The target is a minor capsid protein from Rogunavirus, possibly a single domain of it: MITATCVMTNGSFTLLNEYEFKLDPINDQVEIVSDDGFAWKLHNEFDGYYGCNDAKGKHVSFLVYE

The starting binder is an antibody Fv: VH: QVQLVQSGAEVKKPGASVKVSCKASGYTFKTNLLGWFRQAPGQGLEWIGDIITSSGAANYNEIFKGKATMTADTSTNTAYMELSSLRSEDTAVYYCSRFDLEPGHAYWGQGTLVTVSS VL: DIQMTQRPDSLSASVGDRVTMSCKSSQSLYNSKKGKNFLTWYQQKPGQPPKLLIYWASTRASGVPDRFSGSGSGTDFTFTISSLQPEDIATYYCQNAKDEPATFGQGTKVEIK

Modelled complex:
């Protein structure tokens, strides 16, 4: 099980909570489920961070520790 | 002996821009998270936003979108925050802060006074 | 946004007094997955940056004297200095650490009589 810690949120995720996700190394993406049950696709940003922008331009980001 | 050293105080006229720097020295943090805050004279603290200094990804408080721009230069361990279209109500002390995932550790720069007057 | 309200705005007390102040949030700061209230207390002395004292509502940061304590849950929190010292002259802020934007109370200024 791979977990990541929320370090930036748009309200759909709770700061500092850990989330389970699956890596997609072919597409360099992950899938993660928000607190309200929706799947999000994130991309590698740098240095163990994964994230994306929402439709309003707010950024969500998650840190994977080894 | 982690230190965040900010650039010196600035005096600006309305409509100008200012760029405040925040350099980490001493031990390198394991995370790349850095936040910016301001405190107007006699007022409490306001969060401006956070930046992941390695990627440049940033989130802003809605009230500072279009006003503040955060950037970072990993080669110099320096983060920057630029304020545009300065107004007198932007007069404040501006702080950078770094924190780890464990909330018990937080480090603050010494603050940068930005004064906006005619 | 989560609004933070502190009371009183200021207080004056003698060295050795027990000092308390309150912080209320407009929404619960309880994080059920962590079992913690995500409320932080800072001390700010004149001319200095904020200093972290208490996190998770009641956990003292490393190196913080044990005369400083925090309690409360949900939306209602209390910060206490059990025996006020001259070096405790400062403004104390609570901060919402549960959600963005990070929001702060307006502060409680503590002075010595």
């Amino acid at each position: 099980m791979i977990t990541a810690t929320c370090v930036m949120t748009n309200g759909s995720f709770t700061l500092l909570n850990e989330y389970e996700f699956k890596l997609d190394p072919i597409n360099d993406q992950v899938e993660i489920v928000s607190d309200d049950g929706f799947a999000w696709k994130l991309h590698n940003e740098f240095d163990g961070y994964y994230g994306c922008n929402d439709a309003k331009g707010k950024h969500v980001s998650f840190l994977v520790y080894e | 002996q982690v230190q965040l050293v900010q650039s010196g105080a600035e005096v600006k006229k309305p409509g100008a821009s200012v760029k405040v720097s925040c350099k980490a020295s001493g031990y390198t943090f394991k995370t790349n998270l850095l936040g910016w805050f301001r405190q107007a004279p006699g007022q409490g603290l306001e969060w401006i936003g956070d930046i992941i200094t390695s990627s440049g990804a940033a989130n802003y408080n809605e009230i500072f979108k279009g006003k503040a721009t955060m950037t970072a230069d990993t080669s110099t361990n320096t983060a920057y925050m630029e304020l545009s279209s300065l107004r007198s109500e932007d007069t404040a002390v501006y702080y950078c802060s770094r924190f780890d995932l464990e909330p018990g550790h937080a480090y603050w720069g010494q603050g940068t006074l930005v004064t906006v007057s005619s | 946004d989560i609004q933070m309200t502190q009371r009183p705005d200021s207080l004056s007390a003698s060295v050795g007094d027990r000092v308390t102040m309150s912080c209320k949030s407009s929404q619960s700061l309880y994080n059920s997955k962590k079992g913690k209230n995500f409320l932080t207390w800072y001390q700010q002395k004149p001319g200095q940056p904020p200093k972290l004292l208490i996190y998770w509502a009641s956990t003292r940061a490393s190196g913080v004297p044990d005369r400083f304590s925090g309690s409360g849950s949900g939306t209602d929190f209390t910060f206490t200095i059990s025996s006020l010292q001259p070096e405790d002259i400062a403004t104390y802020y609570c901060q919402n650490a549960k959600d963005e934007p990070a929001t702060f109370g307006q502060g409680t200024k503590v002075e010595i009589k």

The site consists mostly of strands and their adjoining loops. Initially, the heavy chain covers V7, M8, Y49 and H59 and their surroundings, while the light chain meets T9 and the stretch from L15 to N17. Binder residues carry the prefix H: (heavy) or L: (light), target residues carry none, and numbering is sequential along each chain. All structures and binding outcomes here are computed rather than measured.

## Variant 1: L:K33Q

In CDR-L1, L:K33 rests against N17. Replacing it with glutamine is predicted to improve binding. L:Q33 keeps that contact, also touches E18 and hydrogen-bonds to its backbone, while the neighboring L:K34 gains a salt bridge to E18. The shorter, neutral amide seems well matched to this exposed backbone. The variant becomes the baseline.

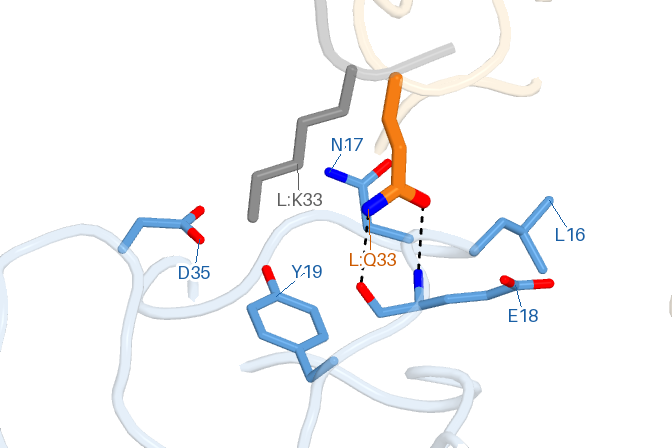
L:K33Q near L16, N17 and E18, with the old side chain gray, the new one orange and target residues blue. These views use one predicted model apiece and draw its polar contacts as dashes; some don't hold up in repeat predictions, and the text doesn't count them.

## Variant 2: L:N31D

L:N31, in the same loop, hydrogen-bonds to N17. According to the structural model, L:N31D greatly decreases binding. No reliable pose emerges, so the new contacts are unknown. Aspartate keeps the shape of asparagine but is charged and cannot donate a side-chain hydrogen bond, and either difference could matter. The baseline stands.

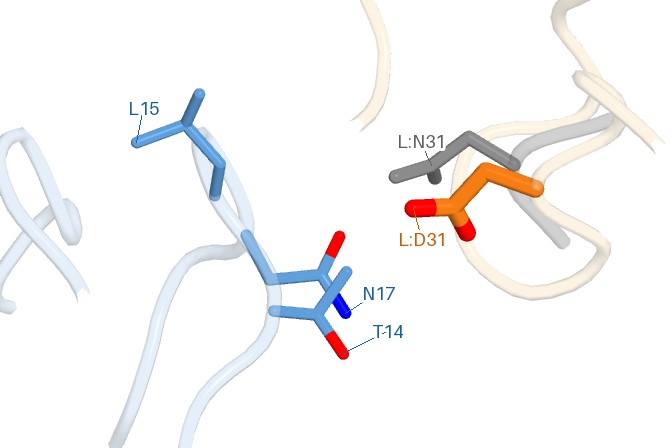
L:N31D overlaid on the baseline pose, beside T14, L15 and N17.

## Variant 3: H:D50L/H:I52L

In CDR-H2, H:D50 only grazes M8, while H:I52 lies against M8 and Y49. The double mutant probably binds more tightly than the baseline, by prediction. H:L50 brushes V7 and M8, and H:L52 retains only Y49. Elsewhere, L:E100 gains a hydrogen bond to the T9 backbone, while H:S55 leaves E45 and H:L101 leaves T5. Removing a charge beside a hydrophobic patch may help, but the two effects cannot be separated. Both mutations are kept.

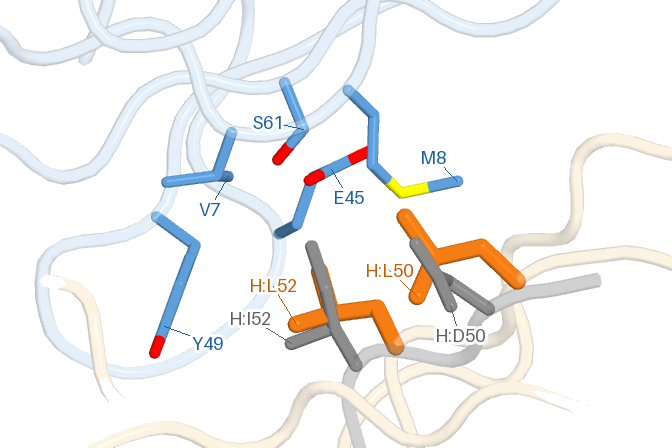
H:D50L/H:I52L with V7, M8, E45 and Y49.

## Variant 4: L:Q33K

L:Q33 touches N17 and E18 and bonds to the E18 backbone. Restoring lysine is predicted to weaken binding. L:K33 reaches only N17, which supports the inference that the backbone bond is worth more here than a positive charge. Glutamine stays.

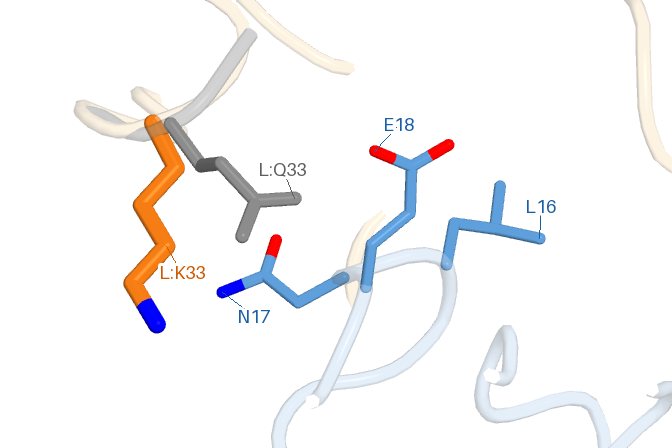
L:Q33K beside L16, N17 and E18.

## Variant 5: H:P103T

H:P103, in CDR-H3, has no stable contact with the target. In the structural model, H:P103T greatly increases binding. Threonine makes no steady contact either, but CDR-H2 engages differently: H:L50 settles on M8 as H:N59 leaves it, H:L52 reaches E45, and H:S54 hydrogen-bonds to the E45 backbone. Releasing the constraint of proline may let the loops seat better, an indirect effect. The mutation is carried forward.

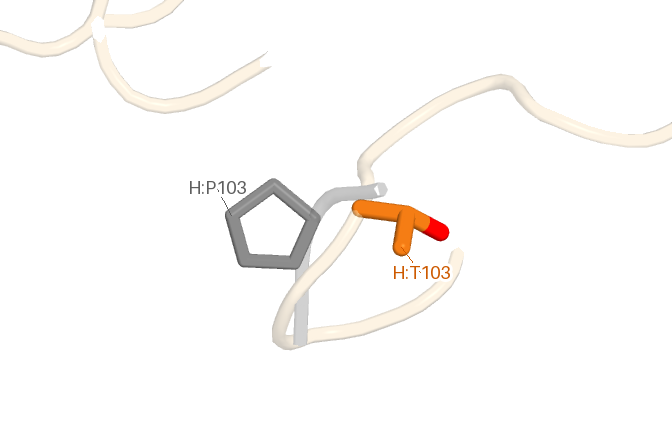
H:P103T, with no target residue close enough to be drawn.

## Variant 6: L:F38W

L:F38 in CDR-L1 sits against L16. With tryptophan here, predicted binding is probably much looser than the baseline's. L:W38 still meets L16, and L:K34 adds packing against E18, so the contacts do not explain the loss. The larger ring may crowd neighboring loops. Phenylalanine is retained.

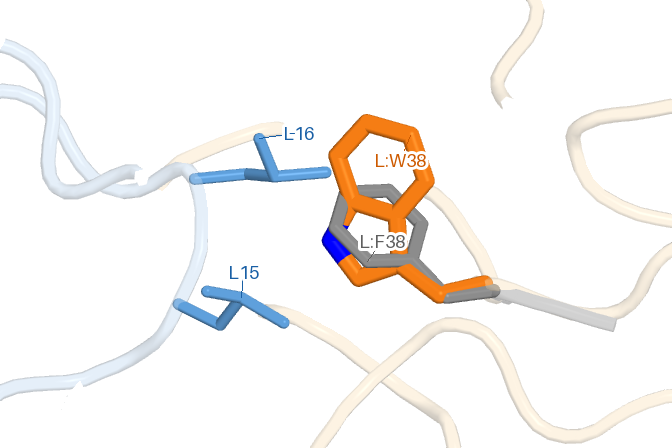
L:F38W next to L15 and L16.

## Variant 7: H:I51E

H:I51 in CDR-H2 has only a glancing contact with M8. H:I51E is expected to weaken binding greatly. Glutamate grazes M8 too, but H:S54 loses its bond to the E45 backbone. This position usually faces the antibody core, where a charge could disturb the loop. The baseline is unchanged.

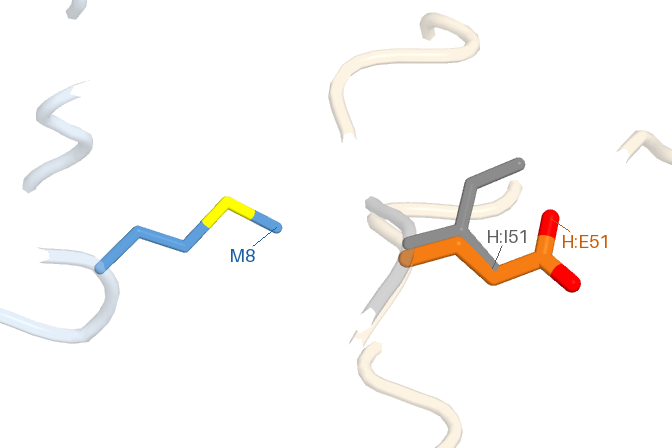
H:I51E near M8.

## Variant 8: H:L33Y

H:L33 in CDR-H1 packs against V7 and Y49. According to the model, tyrosine here sharply decreases binding. H:Y33 adds M8 to those contacts, yet the bond from H:S54 to E45 disappears, as does the packing of H:F99 on L16. The bulkier ring plausibly displaces other parts of the interface. Leucine stays.

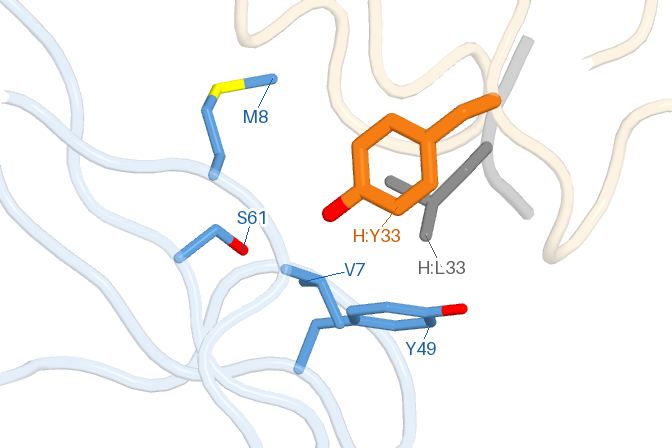
H:L33Y among V7, M8, Y49 and S61.

## Variant 9: H:L52M

H:L52 lies against both E45 and Y49. The methionine variant is predicted to be much looser than the baseline. H:M52 keeps only Y49, and H:S54 again loses its backbone bond. A flexible, unbranched chain may brace this loop less well than leucine does. The mutation is dropped.

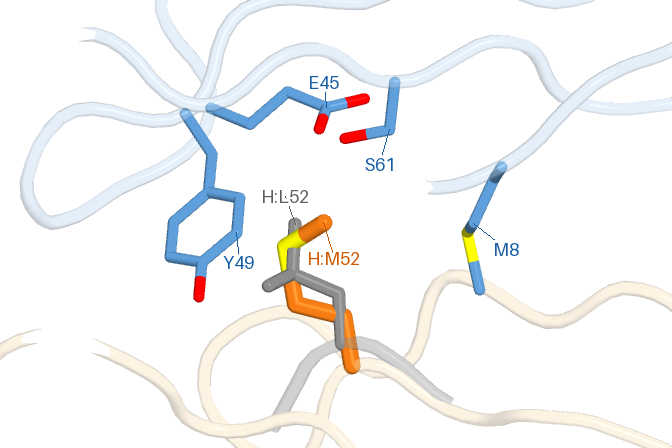
H:L52M with M8, E45 and Y49.

## Variant 10: H:F29Y/H:L34I

Neither H:F29 nor H:L34, both in CDR-H1, touches the target consistently. Together, H:F29Y and H:L34I weaken predicted binding. The new residues also stay clear of the target, while packing on M8 passes from H:L50 to H:L33 and H:N59. That exchange offers no clear explanation. The baseline stands.

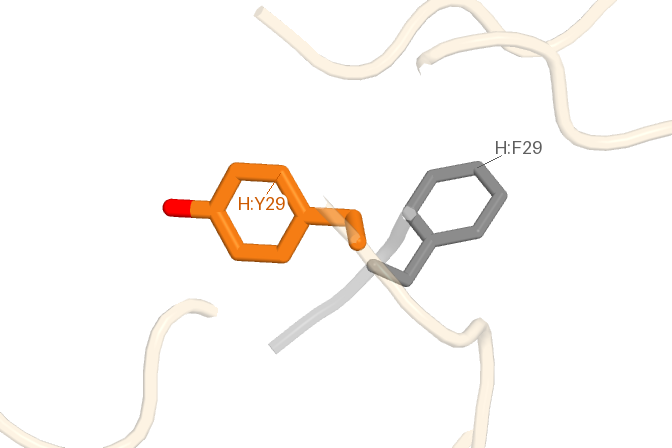
H:F29Y, with no target residue within drawing range.

## Variant 11: H:F29Y/H:L34I/H:H105F/L:G35K

The same pair is now combined with H:H105F in CDR-H3 and L:G35K in CDR-L1, whose original residues likewise lack steady target contacts. According to the structural model, the combination increases binding. None of the four new residues engages the target steadily, and the exchange at M8 repeats that of variant 10. The benefit therefore appears to require one or both added mutations, perhaps through loop shape or, for lysine, attraction to the acidic target. All four enter the baseline.

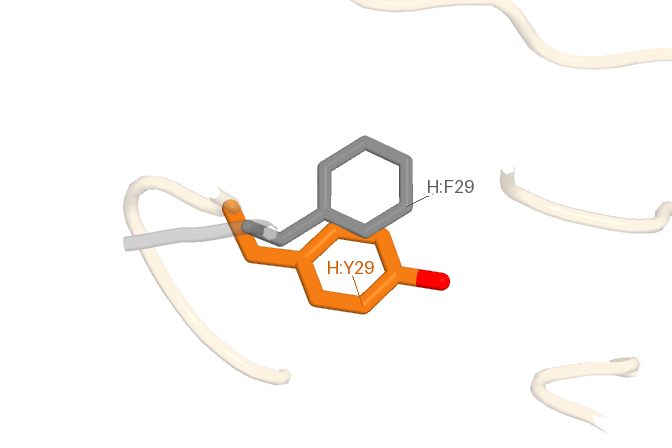
H:F29Y in the four-mutation variant, with no target residue near enough to show.

## Variant 12: H:F99I/L:F38I

H:F99 in CDR-H3 and L:F38 both press on L16. With isoleucine at both positions, modelled binding is probably looser than the baseline's. L:I38 still reaches L16, but H:I99 has no stable contact, and H:L101 picks up V7. Smaller side chains may cover L16 less completely, though neither mutation can be blamed alone. Both phenylalanines remain.

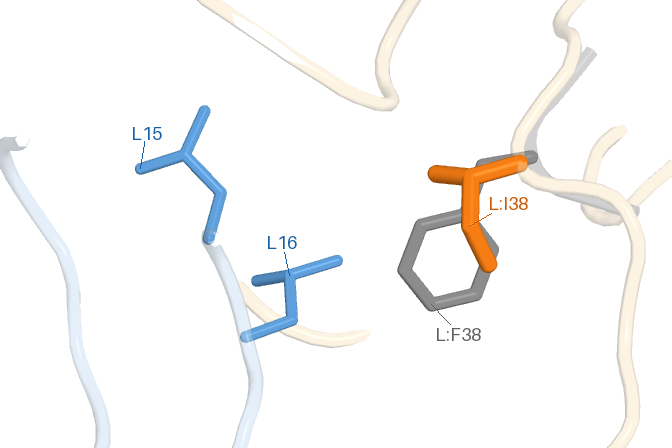
L:F38I beside L15 and L16.

## Variant 13: H:S54Y/H:N59F

In CDR-H2, H:S54 bonds to the E45 backbone and touches F46 and D47. H:N59 packs against M8 and H59 and bonds to the backbones of T9 and H59. The double mutation is predicted to weaken binding greatly. H:Y54 keeps only F46, and H:F59 merely skims M8 and T9. H:L52 and H:S55 leave E45 and H:L33 leaves M8, despite new contacts with D47, M8 and Y65 elsewhere. The lost backbone bonds are a likely cause, and neither mutation is kept.

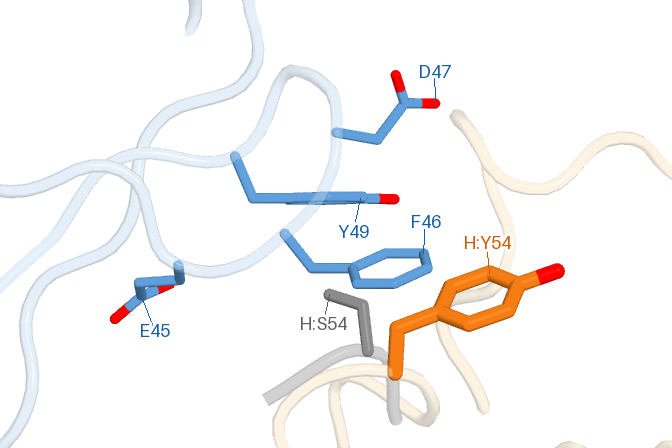
H:S54Y with E45, F46, D47 and Y49.

## Variant 14: H:S55L

H:S55 in CDR-H2 rests on E45. In the model, leucine here greatly decreases binding. H:L55 still touches E45, but H:L52 no longer does, and H:S54 loses both its backbone bond and its contact with D47. The larger, nonpolar side chain probably pushes the loop tip away from this acidic surface. Serine is retained.

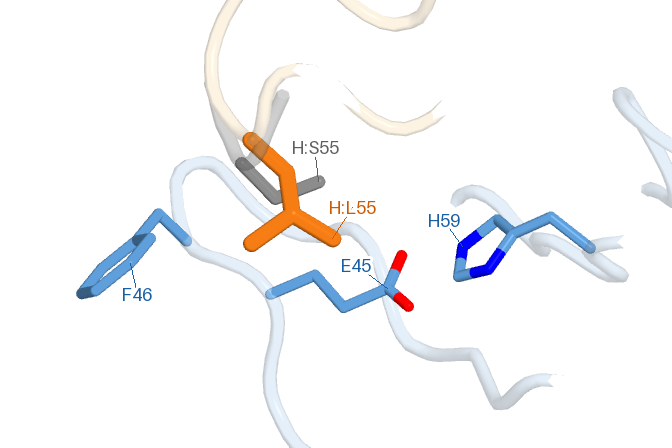
H:S55L near E45, F46 and H59.

## Variant 15: L:N31M

L:N31 still hydrogen-bonds to N17. With methionine in its place, binding is expected to be far looser than the baseline's. L:M31 lies against T14 instead, and the bond is gone. Together with the aspartate result, this suggests that the position needs a neutral amide able to donate a hydrogen bond. The baseline is kept.

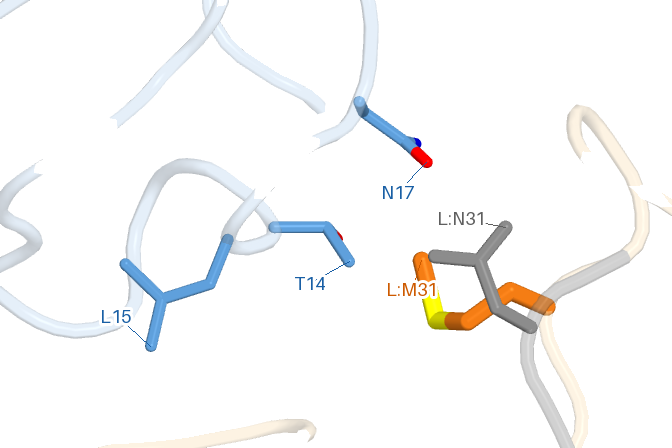
L:N31M with T14, L15 and N17.

## The resulting design

Variant 11 is the best design overall, with a confidently modelled interface and much stronger predicted binding than the start. It carries H:F29Y/H:L34I/H:D50L/H:I52L/H:P103T/H:H105F and L:K33Q/L:G35K.

Its sequence is: VH: QVQLVQSGAEVKKPGASVKVSCKASGYTYKTNLIGWFRQAPGQGLEWIGLILTSSGAANYNEIFKGKATMTADTSTNTAYMELSSLRSEDTAVYYCSRFDLETGFAYWGQGTLVTVSS VL: DIQMTQRPDSLSASVGDRVTMSCKSSQSLYNSQKKKNFLTWYQQKPGQPPKLLIYWASTRASGVPDRFSGSGSGTDFTFTISSLQPEDIATYYCQNAKDEPATFGQGTKVEIK

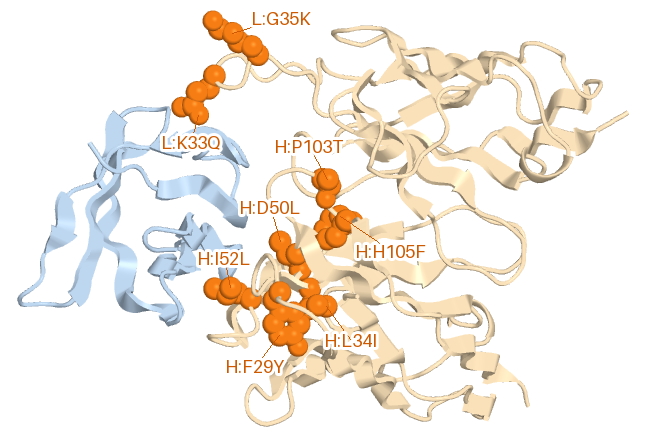
The final complex, with the target pale blue, the binder pale orange and side chains that differ from the start shown as orange spheres.

The predictions favor moderately sized hydrophobic side chains on the target's nonpolar patches: leucine at H:33 against V7 and M8, leucine at H:52 against Y49 and E45, and phenylalanines at H:99 and L:38 against L16. Away from direct contact, they favor isoleucine over glutamate at H:51 and threonine over proline at H:103.

Around those patches, the model prefers compact polar residues, many of which bond to the target's backbone. Serines at H:54 and H:55 fit against E45, and asparagine at H:59 reaches T9 and H59. Asparagine at L:31 pairs with N17 and glutamine at L:33 with E18, where L:K34 adds a salt bridge. The bonds from H:N32 to D47 and Y49 and from L:E100 to T9 also contribute to the modelled interface, though neither position was varied.

The predictions disfavor larger rings at H:33 and L:38, methionine at H:52, bulk at the CDR-H2 tip, and either tested replacement of L:N31. Above all, they favor preserving the bond from H:S54 to the E45 backbone, since every variant that loses it has much weaker predicted binding.